# A nanobody against Pseudomonas mannose-6-phosphate isomerase

The nanobody covers several β-strands and adjoining loops of a cupin-superfamily mannose-6-phosphate isomerase from Pseudomonas. This surface mixes aromatic, aliphatic and charged side chains. All structures and outcomes here are computed, and none has been checked by experiment.

Target sequence: MPGRVHTHDKHVDSRILLGTLTNLQYAVSEVETGAWPLYEAHYHGDRYLKQTTNLLRKTSTRVDLSAGEPARMLAGDSYRIERHTFHEAVPLPGLTTCTLVCMHSPAPGSIKVVGVDGYPDVLSFERSEHPGHLFLRHI

Starting nanobody: QVQLQESGGGLVQPGGSLRLSCAASGSIFINAIRGWYRQAPGKQREPVAISFSARSTYYAEPVKGRFTISRDNAQNKVYLQMNSLKPEDTAVYYCWLHPIFLGDDSWGQGTQVTVSS

Computed backbone of the complex, before any changes:
Amino acid sequence: MPGRVHTHDKHVDSRILLGTLTNLQYAVSEVETGAWPLYEAHYHGDRYLKQTTNLLRKTSTRVDLSAGEPARMLAGDSYRIERHTFHEAVPLPGLTTCTLVCMHSPAPGSIKVVGVDGYPDVLSFERSEHPGHLFLRHI
Amino acid sequence: QVQLQESGGGLVQPGGSLRLSCAASGSIFINAIRGWYRQAPGKQREPVAISFSARSTYYAEPVKGRFTISRDNAQNKVYLQMNSLKPEDTAVYYCWLHPIFLGDDSWGQGTQVTVSS
Repeated sequence: MPGRVHTHDKHVDSRILLGTLTNLQYAVSEVETGAWPLYEAHYHGDRYLKQTTNLLRKTSTRVDLSAGEPARMLAGDSYRIERHTFHEAVPLPGLTTCTLVCMHSPAPGSIKVVGVDGYPDVLSFERSEHPGHLFLRHI
Repeated sequence: QVQLQESGGGLVQPGGSLRLSCAASGSIFINAIRGWYRQAPGKQREPVAISFSARSTYYAEPVKGRFTISRDNAQNKVYLQMNSLKPEDTAVYYCWLHPIFLGDDSWGQGTQVTVSS
């Protein structure tokens, strides 16, 4: 269960190079009776290094979500996700989408992930990377 | 969990029209992304028409100007009006729904559209 709805501790500027992407932003309410558990990401060492083990830890906080209007982007479009904003980026199944991402302007606060009941309180994850050159050569 | 059921497929001559319907059971948010995919024999499933919102849509290039997606939020339905049908449109057409936040995408069982003399 890595959840799809999450925040960043930096502003995220993105430009769509190929394909299409829909950004969904969420209003999130922290309420005791909320439908969804909230997890926080904890990074060991430099979070941008390969093979760094990172954790999602379930918090005592529960949330409810309300989705805003979908924002569809095409190749050539750019958009920003403000830091600490809950969002989900949705590509279309069966179409290749490639984006260029710049993350900047960090601020205090954890990276949060909306989870689902029934998963462990602690989940480990690692980042995987693909060379951007391979996508361009296969167009 | 949302369940999807397509109807309206069939056999039609070139130049003809069909209207596909997809009924969704269960709870859907008005902003859930939904639409139609198709799969021709021996080919990969591909998007045909996607409704991102009441005013934002995607059409694959081969169907632009001939197909129209619409939605009926009160009845939890999505439609695909297919006009000026060509043999190349022959495929199984699938209804598809992307739930707003957590959950897997939902797919219908498919409805066959055959365009043949």

Numbering runs sequentially along each chain, without an antibody scheme. Every change is in the nanobody, and each round is compared with the parent, the best design so far.

## Round 1: N31M, I33K, S56L, F101Y

Together, N31M, I33K, S56L and F101Y decrease predicted affinity. In the parent, N31 meets target P70, I33 meets T22, S56 grazes R72, and F101 lies against Y26, W36 and L65. The variant cannot be placed reliably, so the cause is unresolved, and the parent stays.

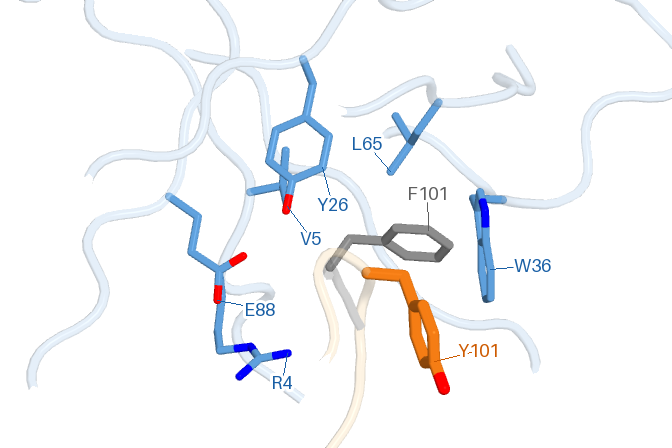
F101Y overlaid on the parent's pose near target Y26, W36 and L65, with the old side chain gray, the new one orange and the target blue. The close-ups each come from a single predicted structure, whose polar contacts are dashed; a bond that most other predictions lack is treated as absent in the text.

## Round 2: Y58W

Y58W leaves predicted affinity about the same. The CDR2 tyrosine touches target R72 and L92, whereas tryptophan keeps only R72. The pose shifts, and new CDR3 contacts may offset losses elsewhere. Y58 is retained.

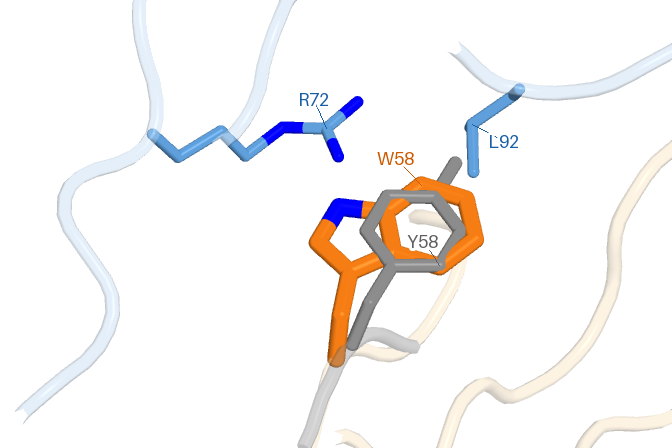
Y58W beside target R72 and L92, with the old binder overlaid on the new pose.

## Round 3: T57N

The predicted effect of T57N is neutral. Both residues hydrogen-bond to target R72 through their backbone, which probably makes the swap unimportant. The parent is unchanged.

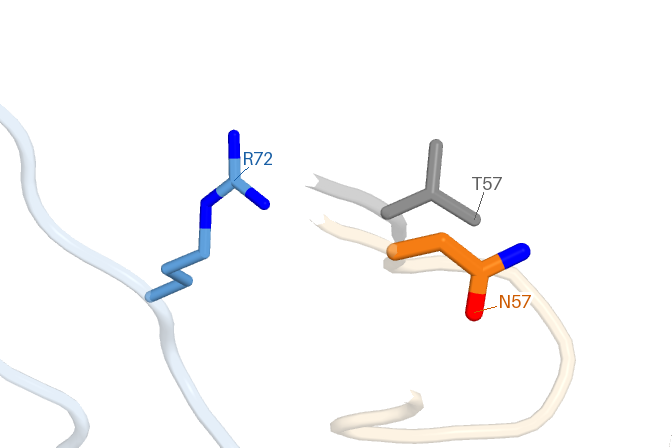
T57N beside target R72.

## Round 4: F52Y

With F52Y, predicted affinity holds roughly steady. The CDR2 ring keeps target T22 but trades R72 and L92 for L24 and P70 as the pose moves. The added hydroxyl seems to bring no net benefit, and F52 stays.

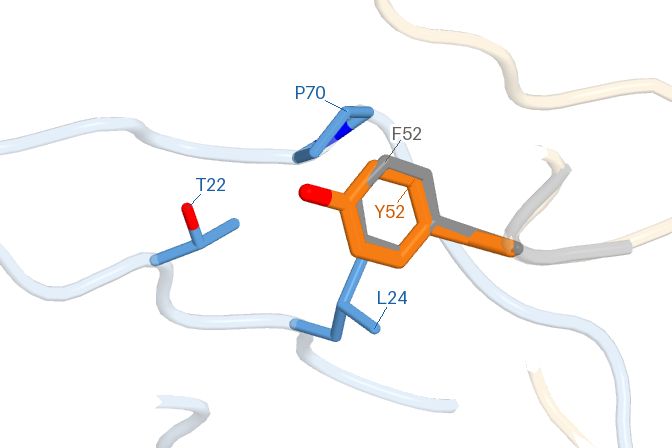
F52Y near target T22, L24 and P70, with the old binder overlaid on the new pose.

## Round 5: N31E

N31E makes little difference to predicted affinity. In a shifted pose, this CDR1 position leaves target P70 for W36, and the new charge forms no salt bridge. The change is not kept.

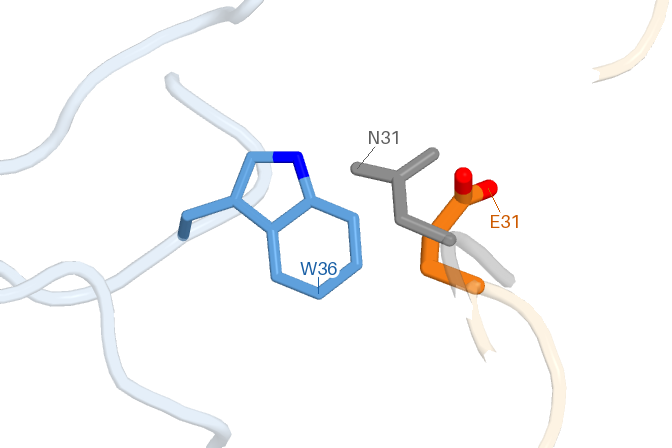
N31E beside target W36, with the old binder overlaid on the new pose.

## Round 6: I33A, I50F, Y58R, L102F

The predicted effect of I33A, I50F, Y58R and L102F is strongly negative. In the parent, I33 touches target T22, I50 and Y58 share L92, and L102 meets W36 and V116. Disturbing several nonpolar contacts at once may be too much, but no dependable pose emerges. The set is discarded.

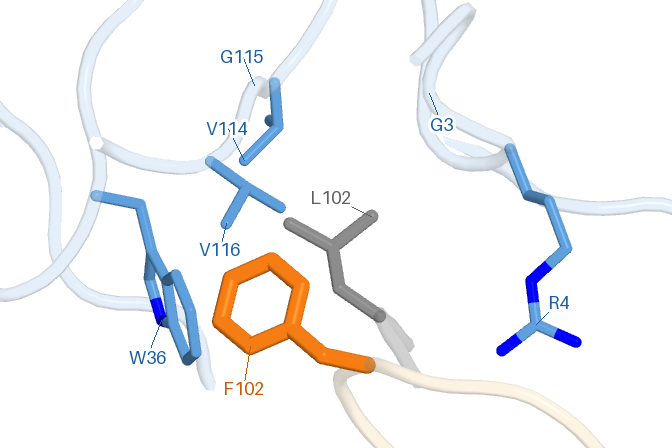
L102F overlaid on the parent's pose near target W36 and V116.

## Round 7: L102Y

L102Y increases predicted affinity greatly. Like leucine, the CDR3 tyrosine rests against target W36 and V116. Elsewhere, binder F101 gains a contact with V114 and a backbone hydrogen bond to E88, and binder R55 forms a salt bridge with E69. The larger ring may help the whole loop seat better. This variant becomes the parent.

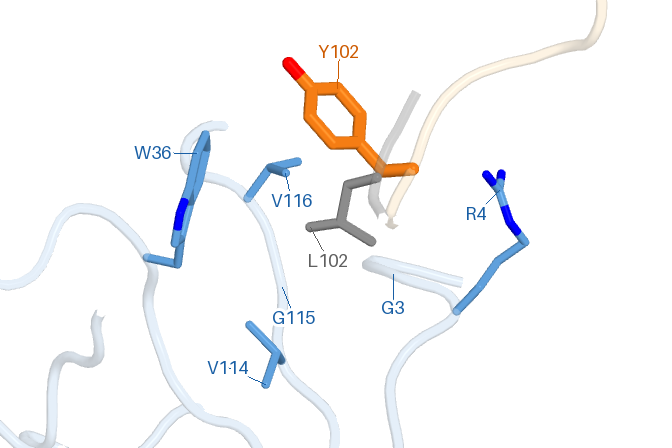
L102Y beside target W36 and V116.

## Round 8: I100L

For I100L, the predicted effect is positive. Both isomers contact target L24. Binder Y102 now reaches target Y119, although the R55 salt bridge and the hydrogen bond from binder H98 to E88 disappear. Moving the side-chain branch may ease the fit of CDR3, but the contacts do not clearly explain the gain. L100 is carried forward.

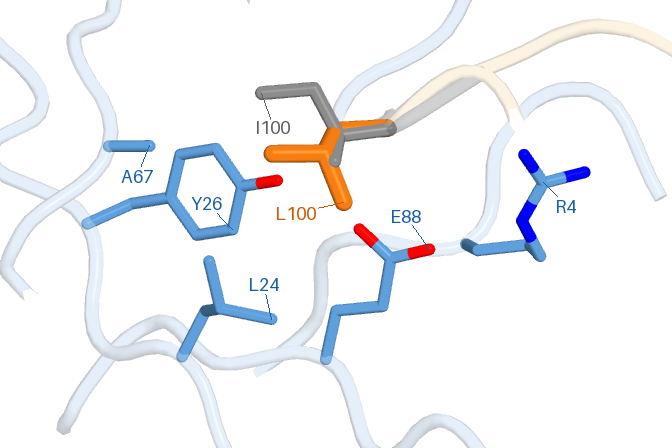
I100L near target L24, Y26 and E88.

## Round 9: R55H, W96K, G103Y, D105F

Predicted affinity decreases sharply with R55H, W96K, G103Y and D105F. The parent's W96 covers target L92 and P93, and its G103 backbone bonds to R4, while R55 and D105 only brush E69 and P93. A charge on that nonpolar patch or bulk in place of glycine could each hurt, but the variant's placement is uncertain. The parent stands.

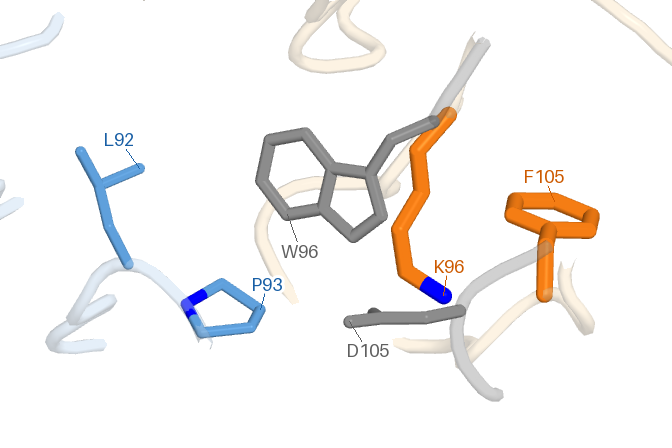
W96K and D105F overlaid on the parent's pose near target L92 and P93.

## Round 10: F29N, I30R, Y58M, F101A

Combining F29N, I30R, Y58M and F101A has a negative predicted effect. CDR1 positions 29 and 30 release target W36 and L65, and M58 keeps L92 while exchanging L95 for R72. A101 still touches W36 but lacks the phenylalanine's reach to V5, L65 and V114 through V116. The combined loss of nonpolar contact is a plausible cause, and the set is dropped.

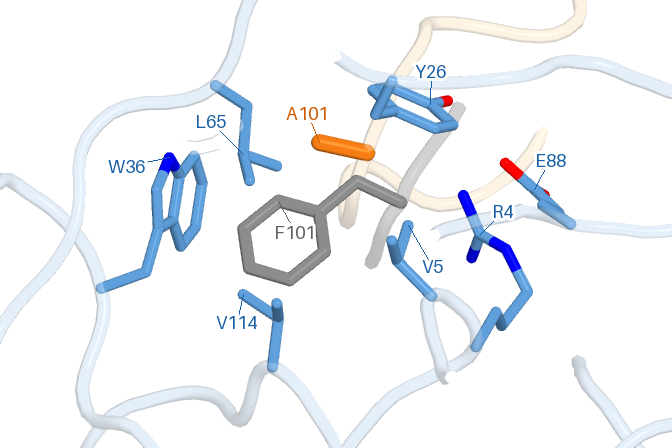
F101A near target V5, W36, L65 and V114.

## Round 11: L100M

Predicted affinity decreases with L100M. Methionine still meets target L24, and binder H98 regains its bond to E88, but binder Y102 loses Y119. The more flexible side chain may hold the loop less well, so leucine stays.

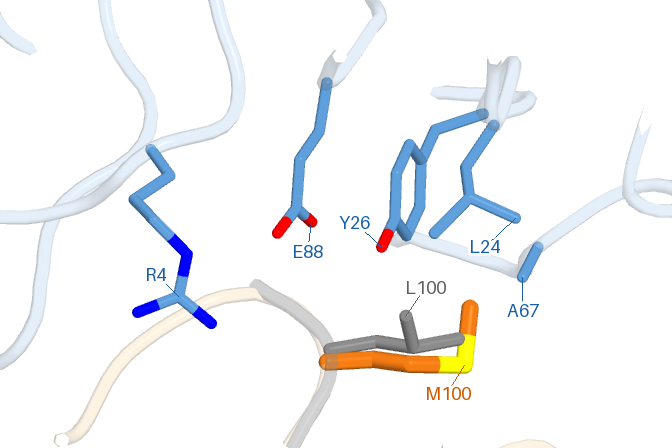
L100M near target L24, Y26 and E88.

## Round 12: H98N

H98N has a strongly negative predicted effect. The CDR3 histidine lies against target V90, which the smaller asparagine hardly reaches. Binder I33 also loses V90, while F29 loses W36 and S53 loses P70. The ring probably fills space that helps position the nanobody, and H98 is retained.

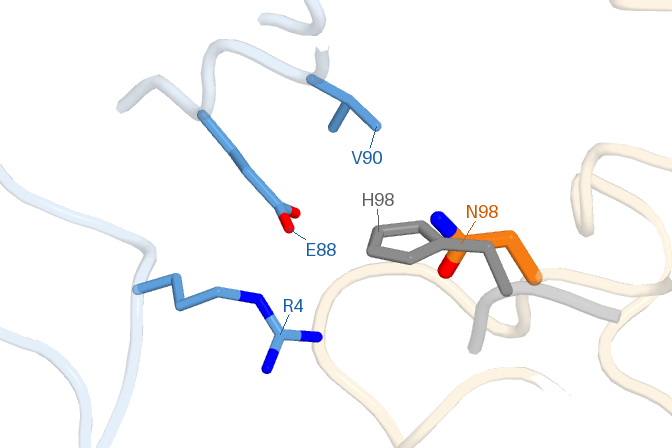
H98N near target V90 and E88.

## Round 13: F101L

A large decrease in predicted affinity follows F101L. Leucine keeps target V5, W36 and the backbone bond with R4, but gives up L65, V114 through V116 and the bond to E88. In this parent, the loop appears to depend on the ring's broad hydrophobic surface. The change is rejected.

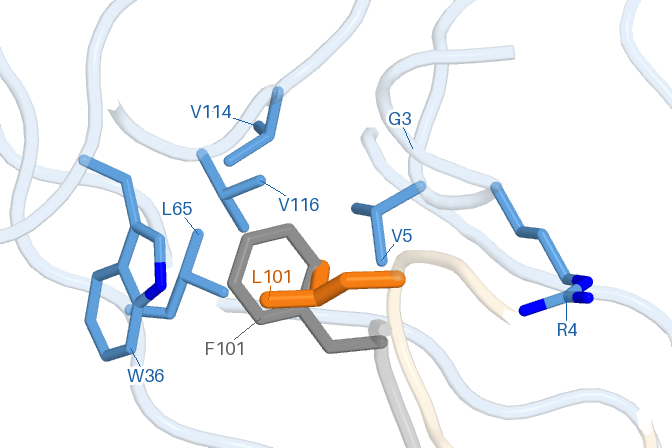
F101L among target V5, W36, L65, V114 and V116.

## Round 14: F29D, I30R, P99K, F101A

The joint predicted effect of F29D, I30R, P99K and F101A is negative. Positions 29 and 30 again leave target W36 and L65, K99 preserves proline's backbone bond to R4, and A101 makes only a backbone bond to Y26. New hydrogen bonds from binder N31 to the backbone of A67 and G68 apparently cannot offset the lost packing. The parent remains.

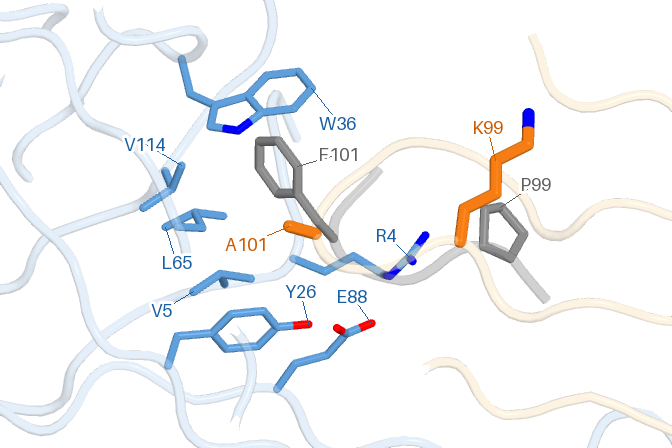
F101A and P99K near target R4, Y26 and W36.

## Round 15: S53F, F101V, Y102N, D105E

S53F, F101V, Y102N and D105E together decrease predicted affinity steeply. In the parent, S53 touches target P70 and D105 skims P93, while F101 and Y102 span W36, V116 and Y119. Removing both rings is a likely cost, though no trustworthy pose is available to show it. Nothing is carried forward.

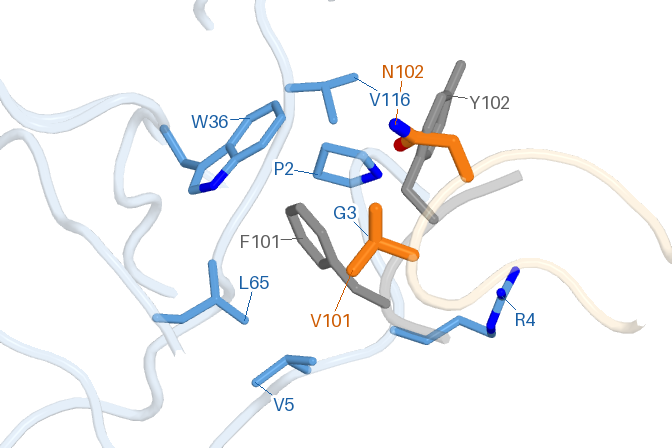
F101V and Y102N overlaid on the parent's pose near target W36, L65 and V116.

## Round 16: I30V, I33D, S56P, Y102D

With I30V, I33D, S56P and Y102D, the predicted effect is strongly negative. The parent's I30 meets target L65 and its S56 is just within reach of R72. The aspartates replace nonpolar contacts, I33 with V90 and Y102 with V116 and Y119, and burying charge there would be costly. The variant has no well-defined pose, so this is conjecture. The parent is kept.

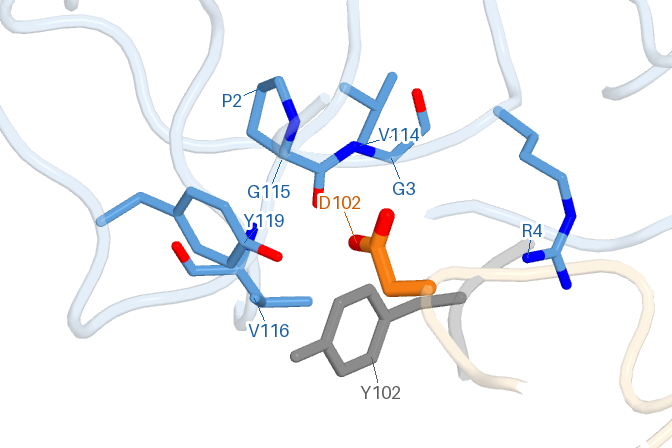
Y102D overlaid on the parent's pose near target V116 and Y119.

## Round 17: I30R, S56D, L100Y, F101A

Predicted affinity increases with I30R, S56D, L100Y and F101A. R30 leaves target L65, while D56 turns a glancing contact with R72 into a salt bridge. Y100 extends beyond L24 to T22, P70, E88 and V90, and its backbone bonds to R4. A101 loses the phenylalanine's broad packing but touches Y26 and makes backbone bonds to Y26 and E88.

I30R and F101A also appear in rounds 10 and 14, so the new ring and salt bridge may compensate for them here, though neither is tested alone. All four changes are kept.

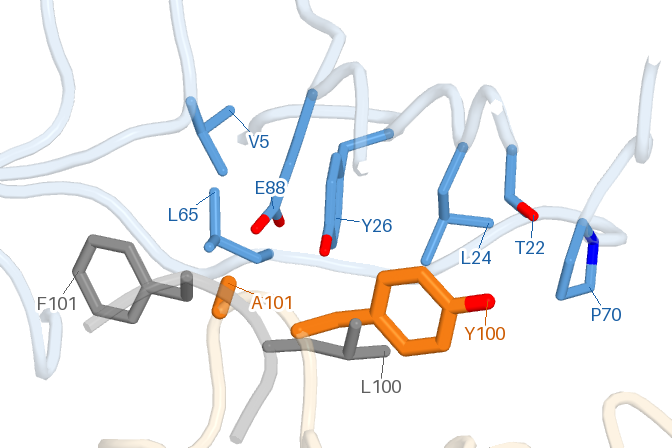
F101A and L100Y near target T22, L24, Y26, P70 and E88.

## What the predictions favor

The best design is that of round 17, which differs from the start by I30R, S56D, I100Y, F101A and L102Y. Its interface is modelled with confidence, and its predicted affinity is far higher than the start's.

Final nanobody: QVQLQESGGGLVQPGGSLRLSCAASGSIFRNAIRGWYRQAPGKQREPVAISFSARDTYYAEPVKGRFTISRDNAQNKVYLQMNSLKPEDTAVYYCWLHPYAYGDDSWGQGTQVTVSS

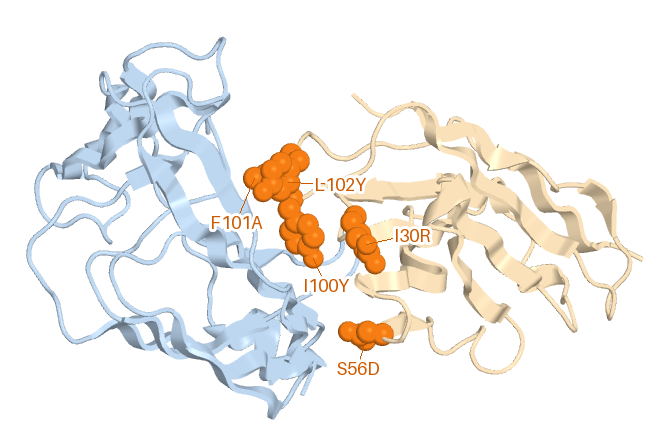
The whole final complex, with the target pale blue, the binder pale orange and side chains that differ from the start as orange spheres.

The predictions favor an aromatic-rich CDR3. Binder Y102 gives the clearest single gain and ends up against target Y26, W36 and A67, while H98 covers V90. A further ring seems useful, either F101 toward target W36 and L65 or Y100 across T22, L24 and P70. The loop's backbone supplies hydrogen bonds to target R4, Y26 and E88.

Target L92 and P93 form another nonpolar patch, covered by binder Y37, I50, F52, Y58, W96 and W107. Nearby, an acidic side chain at binder position 56 can pair with target R72. The single swaps tried at binder positions 31, 52, 57 and 58 offer no predicted gain.

The predictions argue against asparagine at binder position 98, methionine at 100, and shrinking F101 without new packing nearby. More tentatively, since the evidence comes from combined changes, they disfavor charges at 33 and 96 and small polar residues at 102.